The target is a YopX domain-containing protein from Paenibacillaceae: MRKIILKAVDEFDKKLYSVSAIDFKKNKISVQFKGNLENVYEFEDICIIQSTEMIDNNGNEVYESDLLSDGVKTFCINYNKSKGLYCGTEVNSVEEESLEVLLRRRFIVVGNFYTEKAR

The starting binder is a nanobody, numbered sequentially rather than by an antibody scheme: QVQLVESGGGLVQAGGSLRLSCAASGSRRRFGYRGWYRQAPGKQREVVATSIGDGLIDYADSVKGRFTISRDNDKNTVDLQMNNLKPEDTADYYCRAQKLTFLAEIEDYWGQGTQVTVSS

Folding the sequences together gives this model.
């Protein structure tokens, strides 16, 4: 069974939260904030992060919004709807490459698009 | 609606300095990517400096050691300090910012530009 691992990031406090509910009618997402408390975000104010279920050569699980690099180029991992797969978009250009190819070329997680460091 | 507004451009003598600033409005979330680009007359737009996430900063070779990019996530601004300016730095300077949608799709935004003229 395909895993659905959903986390959300609020870049202002730079923390990952577990998603508890998504309301597509109202465009709201609920996350576990502290203990049993929930916080509710508008879609505009938060980013859902899906695990790609792929692992880099250092054993890091790769998530959407991760930055992958080979020391020369850096790509931000995102989902490409038109291709139906995870891709990296090169940060200084519009070039795109599939996540599978990036991992075969030994790209590793070096950071995150929003937070202070890689997970 | 997201808007990027540049400021700080103008006319400066060679060897002088300018500080460009780009303010973002219309987004509650911070931008993970901030960059400065420039376009001189008759040339293609080129990257000058970029700042991504926490501390991934890069510069074009032609400006290394002279330009410094900095960001203030609380104010949602990105600045470009330009020192030791040369006539070849004359260009329209553009702010670029990227964020991810709710579903982690890239949204890409550009400012309207600010003119920098460096006289010899």
């Amino acid at each position: 069974m395909r895993k659905i691992i959903l986390k959300a990031v609020d870049e202002f406090d730079k923390k990952l939260y577990s998603v508890s509910a998504i309301d597509f009618k109202k465009n709201k997402i609920s996350v576990q904030f502290k203990g049993n408390l929930e916080n509710v975000y508008e879609f505009e104010d938060i980013c859902i992060i899906q695990s790609t279920e792929m692992i880099d050569n250092n054993g890091n699980e790769v998530y959407e919004s991760d930055l992958l690099s080979d020391g020369v180029k850096t790509f931000c991992i995102n989902y490409n709807k038109s291709k139906g797969l995870y891709c990296g978009t090169e940060v200084n250009s519009v070039e795109e490459e599939s996540l599978e190819v990036l991992l075969r070329r030994r790209f590793i997680v070096v950071g995150n698009f929003y937070t202070e460091k890689a997970r | 609606q997201v808007q990027l507004v540049e400021s700080g451009g103008g006319l400066v003598q060679a060897g002088g300095s300018l500080r460009l600033s780009c303010a973002a409005s219309g987004s509650r979330r911070r931008f993970g990517y901030r960059g400065w680009y420039r376009q001189a007359p008759g040339k293609q737009r080129e990257v000058v400096a970029t700042s991504i996430g926490d501390g991934l900063i890069d510069y074009a070779d032609s400006v290394k050691g002279r330009f410094t990019i900095s960001r203030d996530n609380d104010k949602n601004t990105v600045d470009l300090q330009m020192n030791n300016l040369k006539p070849e730095d004359t260009a329209d300077y553009y702010c670029r910012a990227q964020k991810l949608t709710f579903l982690a799709e890239i949204e890409d935004y550009w400012g309207q530009g600010t003119q920098v003229t460096v006289s010899s």

The site combines acidic residues (target E11, E44, D45) with hydrophobic ones (target I29, F43, I48, V91, F113). The binder's CDR1 faces the acidic group, CDR2 lies by target V91, and CDR3 reaches the nonpolar surface around target F43. All structures and outcomes here are computed, not measured. Each trial alters the parent sequence, meaning the best design so far.

## Trial 1: K99R/L103G

In CDR3, K99 grazes target F113 and Y114, and L103 grazes target E64. Going by predicted binding, would I regret ordering K99R/L103G?

Result: No, predicted binding improves, and this becomes the parent sequence. The new side chain R99 adds little, and G103 just reaches target Y79. Elsewhere, binder R30 gains a salt bridge to target E11, and binder G53 a backbone hydrogen bond to target F113. Resettled loops may explain the gain, but neither substitution can be credited alone.

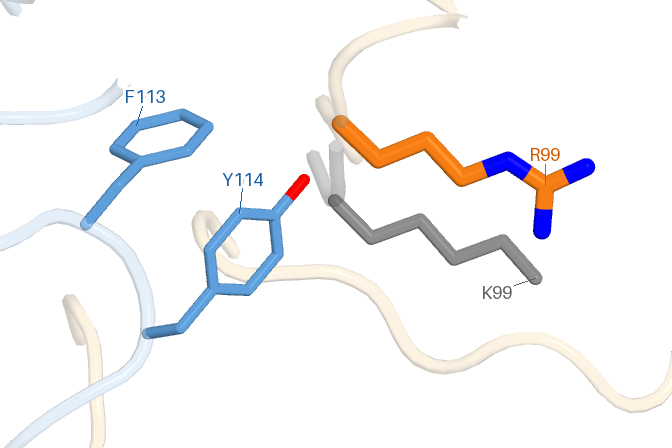
K99R beside target F113 and Y114, with the old side chain gray, the new one orange and target residues blue. In every panel, a dashed line is a polar contact in that particular model; some don't hold up in repeat predictions, and the text doesn't count them.

## Trial 2: D54V

CDR2's D54 rests against target K14. Say we engineer in D54V: does the model predict gain, loss or no real change?

Result: A large loss, with no reliable binding mode. Valine probably suits the neighboring lysine's positive charge less well than aspartate does.

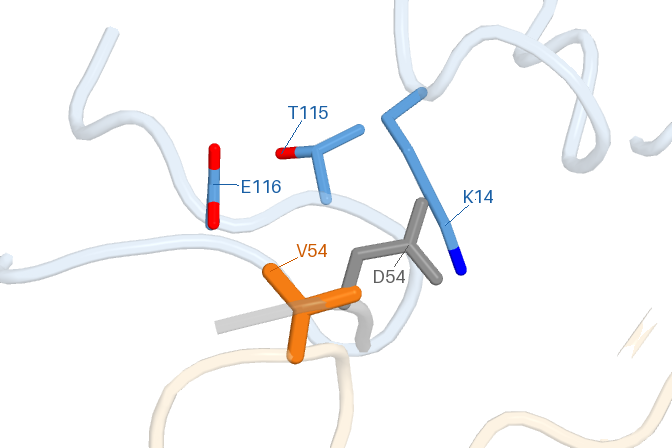
D54V near target K14, T115 and E116.

## Trial 3: G32S/G53R

CDR1's G32 skims target F113 and Y114, while CDR2's G53 hydrogen-bonds to the F113 backbone. Is G32S/G53R likely to strengthen binding?

Result: No, it probably weakens it greatly, and the model cannot place the binder with confidence. Arginine may crowd the close backbone approach at 53, though serine could contribute.

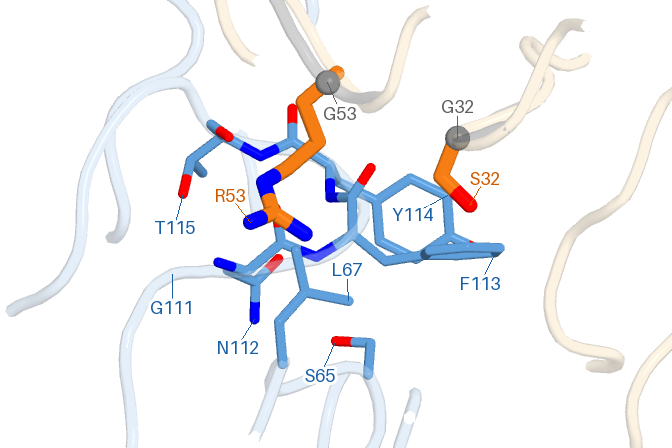
G32S/G53R overlaid on the parent pose, near target L67, F113 and Y114.

## Trial 4: Y33T/R99W

CDR1's Y33 hydrogen-bonds to target N92 and leans on N92 and F113. R99 lightly touches target F113 and Y114. Does Y33T/R99W strengthen modelled binding?

Result: No, modelled binding gets much weaker, and the docking is uncertain. Threonine may be too short to replace tyrosine, or tryptophan too bulky at 99.

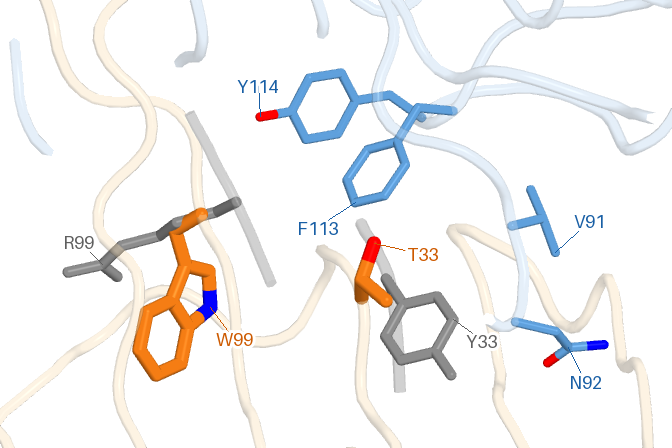
Y33T/R99W with target V91, N92, F113 and Y114.

## Trial 5: Y33K/G55A

Y33 bridges target N92 and F113, and CDR2's G55 brushes target E116. After Y33K/G55A, is the binder predicted to bind more or less avidly?

Result: Far less avidly, it seems, with no dependable pose. Lysine may be a poor partner for target F113, although alanine could also strain CDR2.

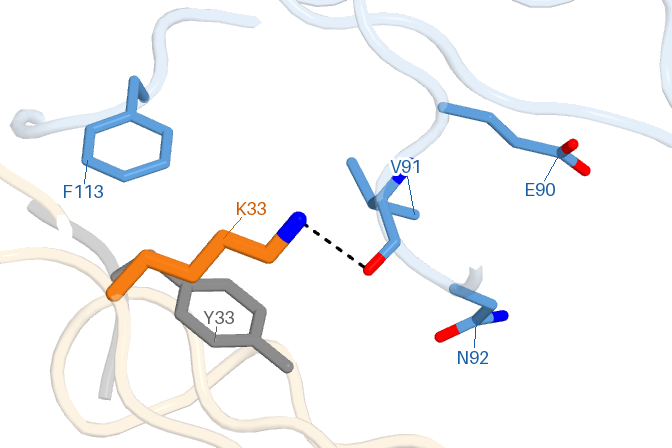
Y33K among target E90, V91, N92 and F113.

## Trial 6: I106M

CDR3's I106 sits against target N78 and T89. Is the predicted effect of I106M on affinity enhancing, neutral or detrimental?

Result: Strongly enhancing, and I106M joins the parent sequence. Methionine keeps target N78 and trades T89 for C76 and F113. Its longer, unbranched chain probably reaches nonpolar surface that isoleucine cannot.

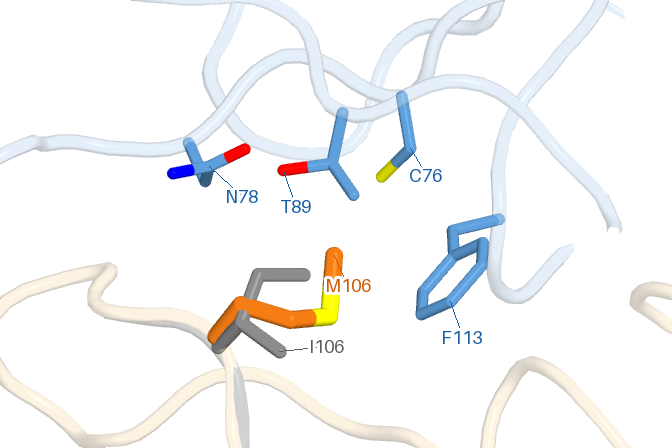
I106M with target C76, N78, T89 and F113.

## Trial 7: G32E/R99L

G32 and R99 both lie at the edge of target F113 and Y114. Would the binding prediction make me regret ordering G32E/R99L?

Result: Probably; predicted binding gets much worse, and no convincing complex forms. Glutamate may sit badly beside aromatic rings, but leucine's role is unresolved.

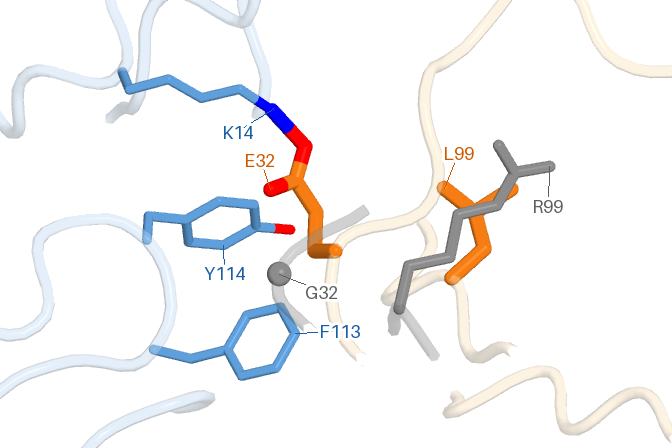
G32E/R99L near target K14, F113 and Y114.

## Trial 8: Y33W/E105W

Y33 engages target N92 and F113, and CDR3's E105 lies along target K81. With Y33W/E105W, should we expect gain, loss or no real change in binding?

Result: A large predicted loss, and the binder shifts. W33 only grazes target F113, without the N92 hydrogen bond, while W105 meets target Y79. The extra bulk apparently displaces useful contacts.

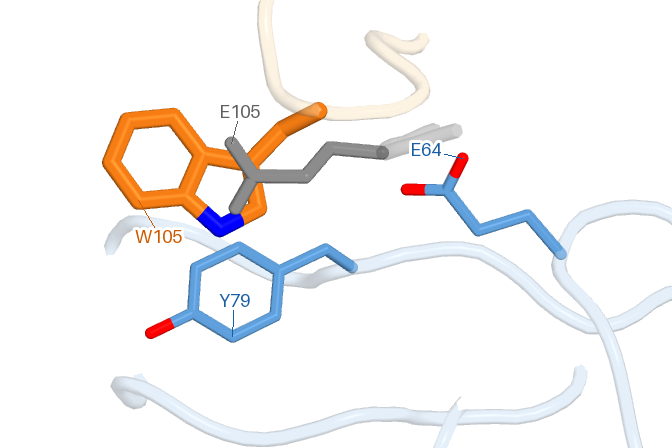
E105W near target E64 and Y79, with the old binder overlaid on the new pose.

## Trial 9: G32E/Y33F

G32 skims target F113 and Y114, and Y33 hydrogen-bonds to target N92. Is G32E/Y33F likely to strengthen binding?

Result: No, it probably weakens it sharply, leaving the pose uncertain. Phenylalanine lacks tyrosine's hydroxyl, but G32E also appears in trial 7 and could account for both losses.

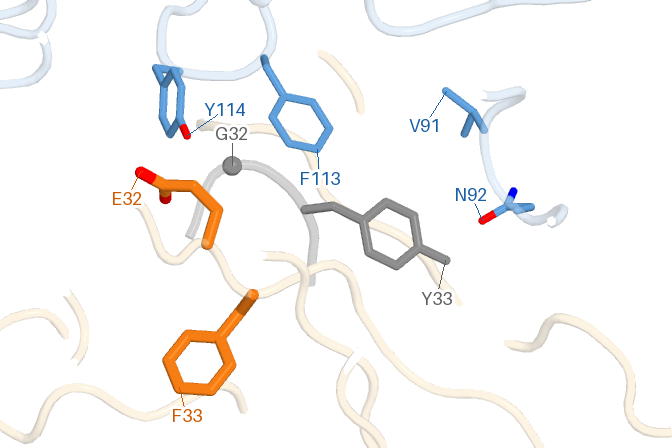
G32E/Y33F overlaid on the parent pose, with target V91, N92, F113 and Y114.

## Trial 10: G55Y/R96Q

G55 brushes target E116, and CDR3's R96 hydrogen-bonds to the backbone of target S93. Does G55Y/R96Q strengthen predicted binding?

Result: No, predicted binding gets far weaker. In a shifted pose, Y55 spreads across target L67, V110, G111 and E116 to A118, while Q96 has no lasting partner. The new contacts apparently cannot offset what is lost.

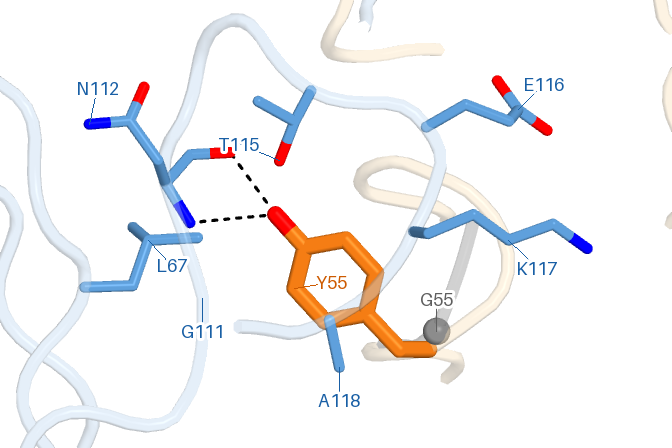
G55Y near target L67, N112 and E116, with the old binder overlaid on the new pose.

## Trial 11: R29P

CDR1's R29 makes only glancing contact with target E44. After R29P, is binding expected to be more or less avid?

Result: Less avid, it seems. P29 makes no lasting contact, and binder R30 loses its hydrogen bond to the target Y114 backbone. Proline may distort the loop, besides removing a positive charge near acidic residues.

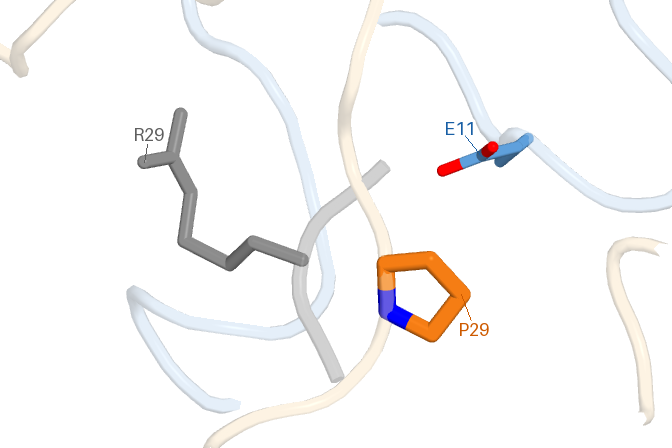
R29P near target E11, with the old binder overlaid on the new pose.

## Trial 12: R30K/G32P

CDR1's R30 contacts target E11, K14 and Y114, placing its positive charge near K14's. G32 skims target F113 and Y114. How would you classify the computed effect of R30K/G32P on affinity: enhancing, neutral or detrimental?

Result: About neutral, so the parent sequence stays. K30 only grazes target E11, while P32 settles against both aromatic rings. Binder Y33 and G53 lose their hydrogen bonds to target N92 and F113, respectively. Gains and losses may cancel.

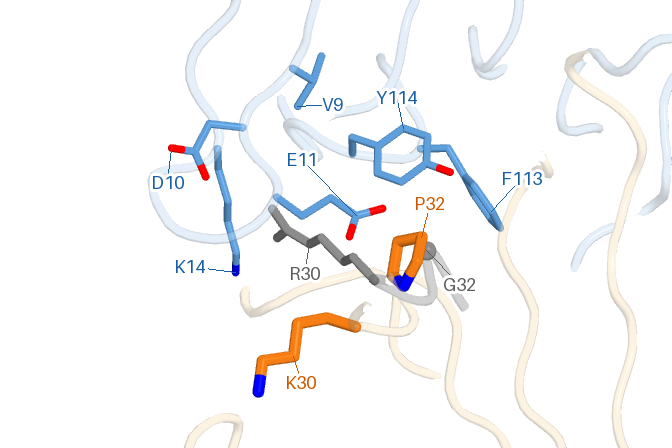
R30K/G32P with target E11, K14, F113 and Y114.

## Trial 13: Y33I/A104Y

Y33 meets target N92 and F113. CDR3's A104 touches target E64 and forms a backbone hydrogen bond with target Y79. Judging by modelled binding, is Y33I/A104Y an order I'd regret?

Result: Probably; modelled binding gets much worse, with no trustworthy placement. Isoleucine cannot hydrogen-bond as tyrosine does, and a ring at 104 may obstruct the backbone pairing.

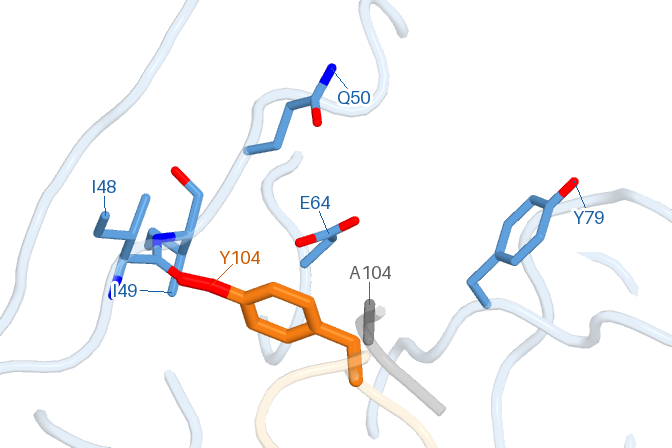
A104Y near target I48, E64 and Y79.

## Trial 14: R96T

R96 hydrogen-bonds to the target S93 backbone. Say we introduce R96T: is the prediction gain, loss or no real change?

Result: A large loss. T96 has no stable partner, and binder Y33 and V47 stop nestling against target N92. Like glutamine earlier, threonine probably lacks arginine's reach.

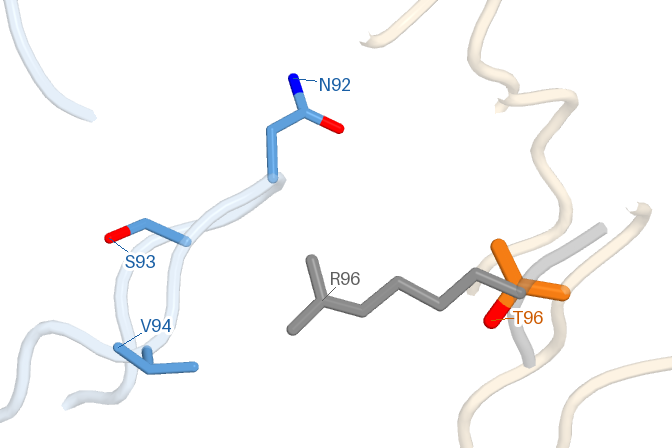
R96T with target N92, S93 and V94.

## Trial 15: R30G/A104G

R30 touches target E11, K14 and Y114, and A104 contacts target E64 and Y79. Is R30G/A104G likely to strengthen binding?

Result: Yes, likely, and both enter the parent sequence. G30 just brushes target E11 and F12, and G104 keeps the bond to target Y79. Binder R29 gains contact with target D45 and C47, and framework N73 hydrogen-bonds to the target F12 backbone. Relieving repulsion with target K14 may help, though the substitutions are not tested separately.

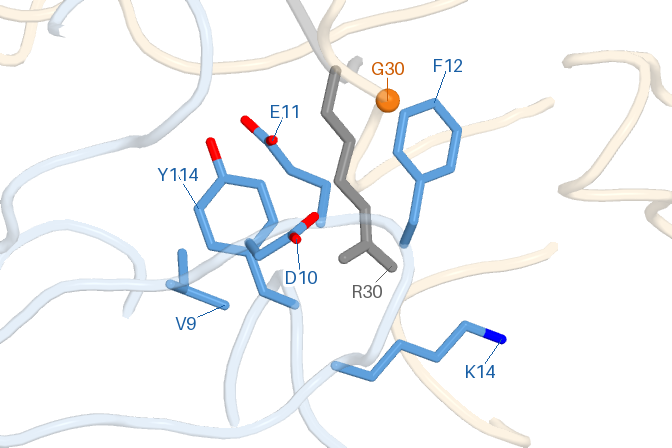
R30G near target E11, F12, K14 and Y114.

## Trial 16: Y33A/I52V

Y33 spans target N92 and F113, while CDR2's I52 covers target V91 and F113. Does Y33A/I52V strengthen computed binding?

Result: No, computed binding gets weaker. Both smaller residues still touch target F113, but A33 loses N92 and V52 swaps V91 for L67. Binder T50 picks up a hydrogen bond to target N92, perhaps softening the loss.

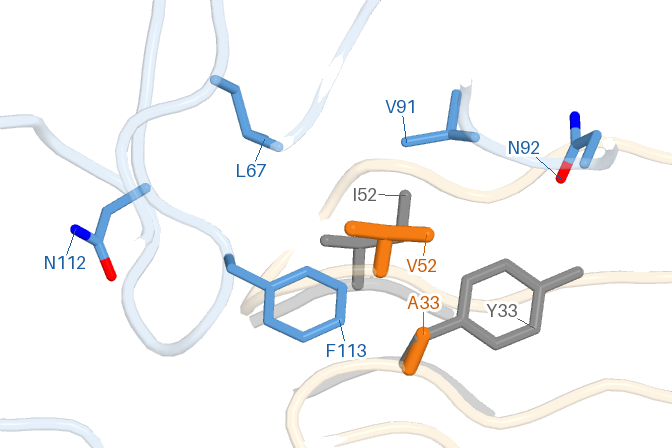
Y33A/I52V with target L67, V91, N92 and F113.

## Trial 17: G104H

G104 pairs with the target Y79 backbone. After G104H, does the model suggest more or less avid binding?

Result: Much less avid, it seems, and no credible pose emerges. As with tyrosine, a ring probably does not fit where the backbones meet.

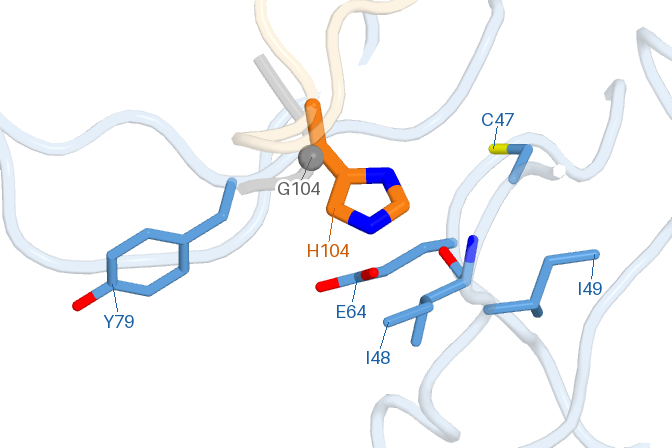
G104H near target I48, E64 and Y79.

## Trial 18: R29K

R29 now forms a salt bridge with target E11 and contacts target E44, D45 and C47. Is R29K predicted to be enhancing, neutral or detrimental for affinity?

Result: Detrimental. K29 retains only target E44, and binder D54 loses a salt bridge to target K14. Charge alone seems insufficient, as arginine's longer, broader side chain may be needed to span this patch.

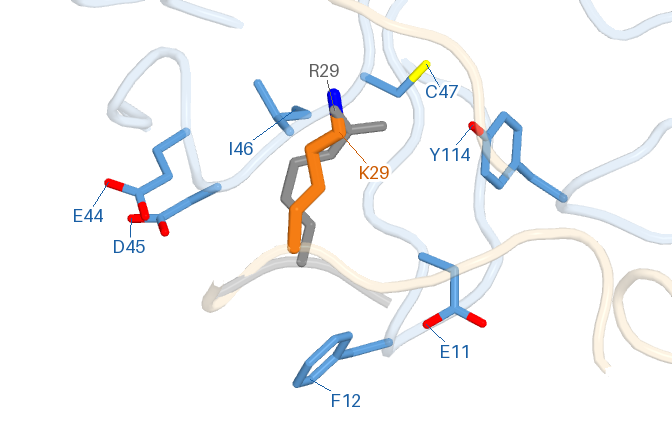
R29K with target E11, E44, D45 and C47.

## What this target wants

The best design, R30G/K99R/L103G/A104G/I106M, has a confidently modelled interface and is predicted to bind far better than the start: QVQLVESGGGLVQAGGSLRLSCAASGSRRGFGYRGWYRQAPGKQREVVATSIGDGLIDYADSVKGRFTISRDNDKNTVDLQMNNLKPEDTADYYCRAQRLTFGGEMEDYWGQGTQVTVSS

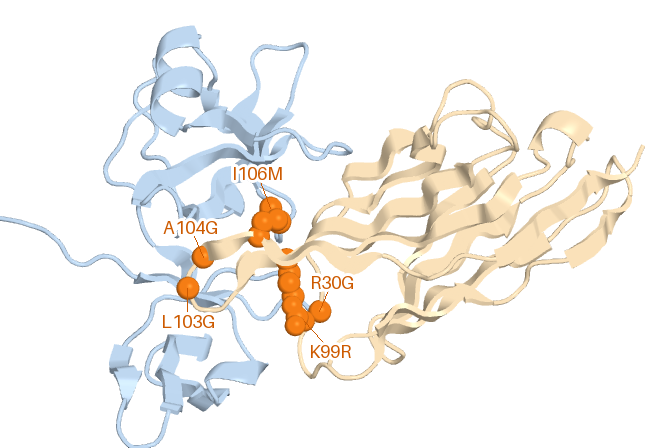
The final complex, with the target pale blue, the binder pale orange and side chains that differ from the start as orange spheres.

The predictions favor methionine at binder position 106, against target C76, N78 and F113. Single substitutions also support arginine at 29 for the acidic patch, aspartate at 54 beside target K14, and arginine at 96 to reach target S93. Binder R28, L100 and F102 are never varied but remain at the interface, with F102 against target I29, F43 and I48.

They also favor keeping binder Y33 against target N92 and F113, and glycine at 53 for backbone pairing, though these are only changed alongside other positions. Glycines at 30, 103 and 104 all arrive in improving pairs. The models argue against rings at 104, proline or lysine at 29 and, less certainly, glutamate at 32 or bulk at 55.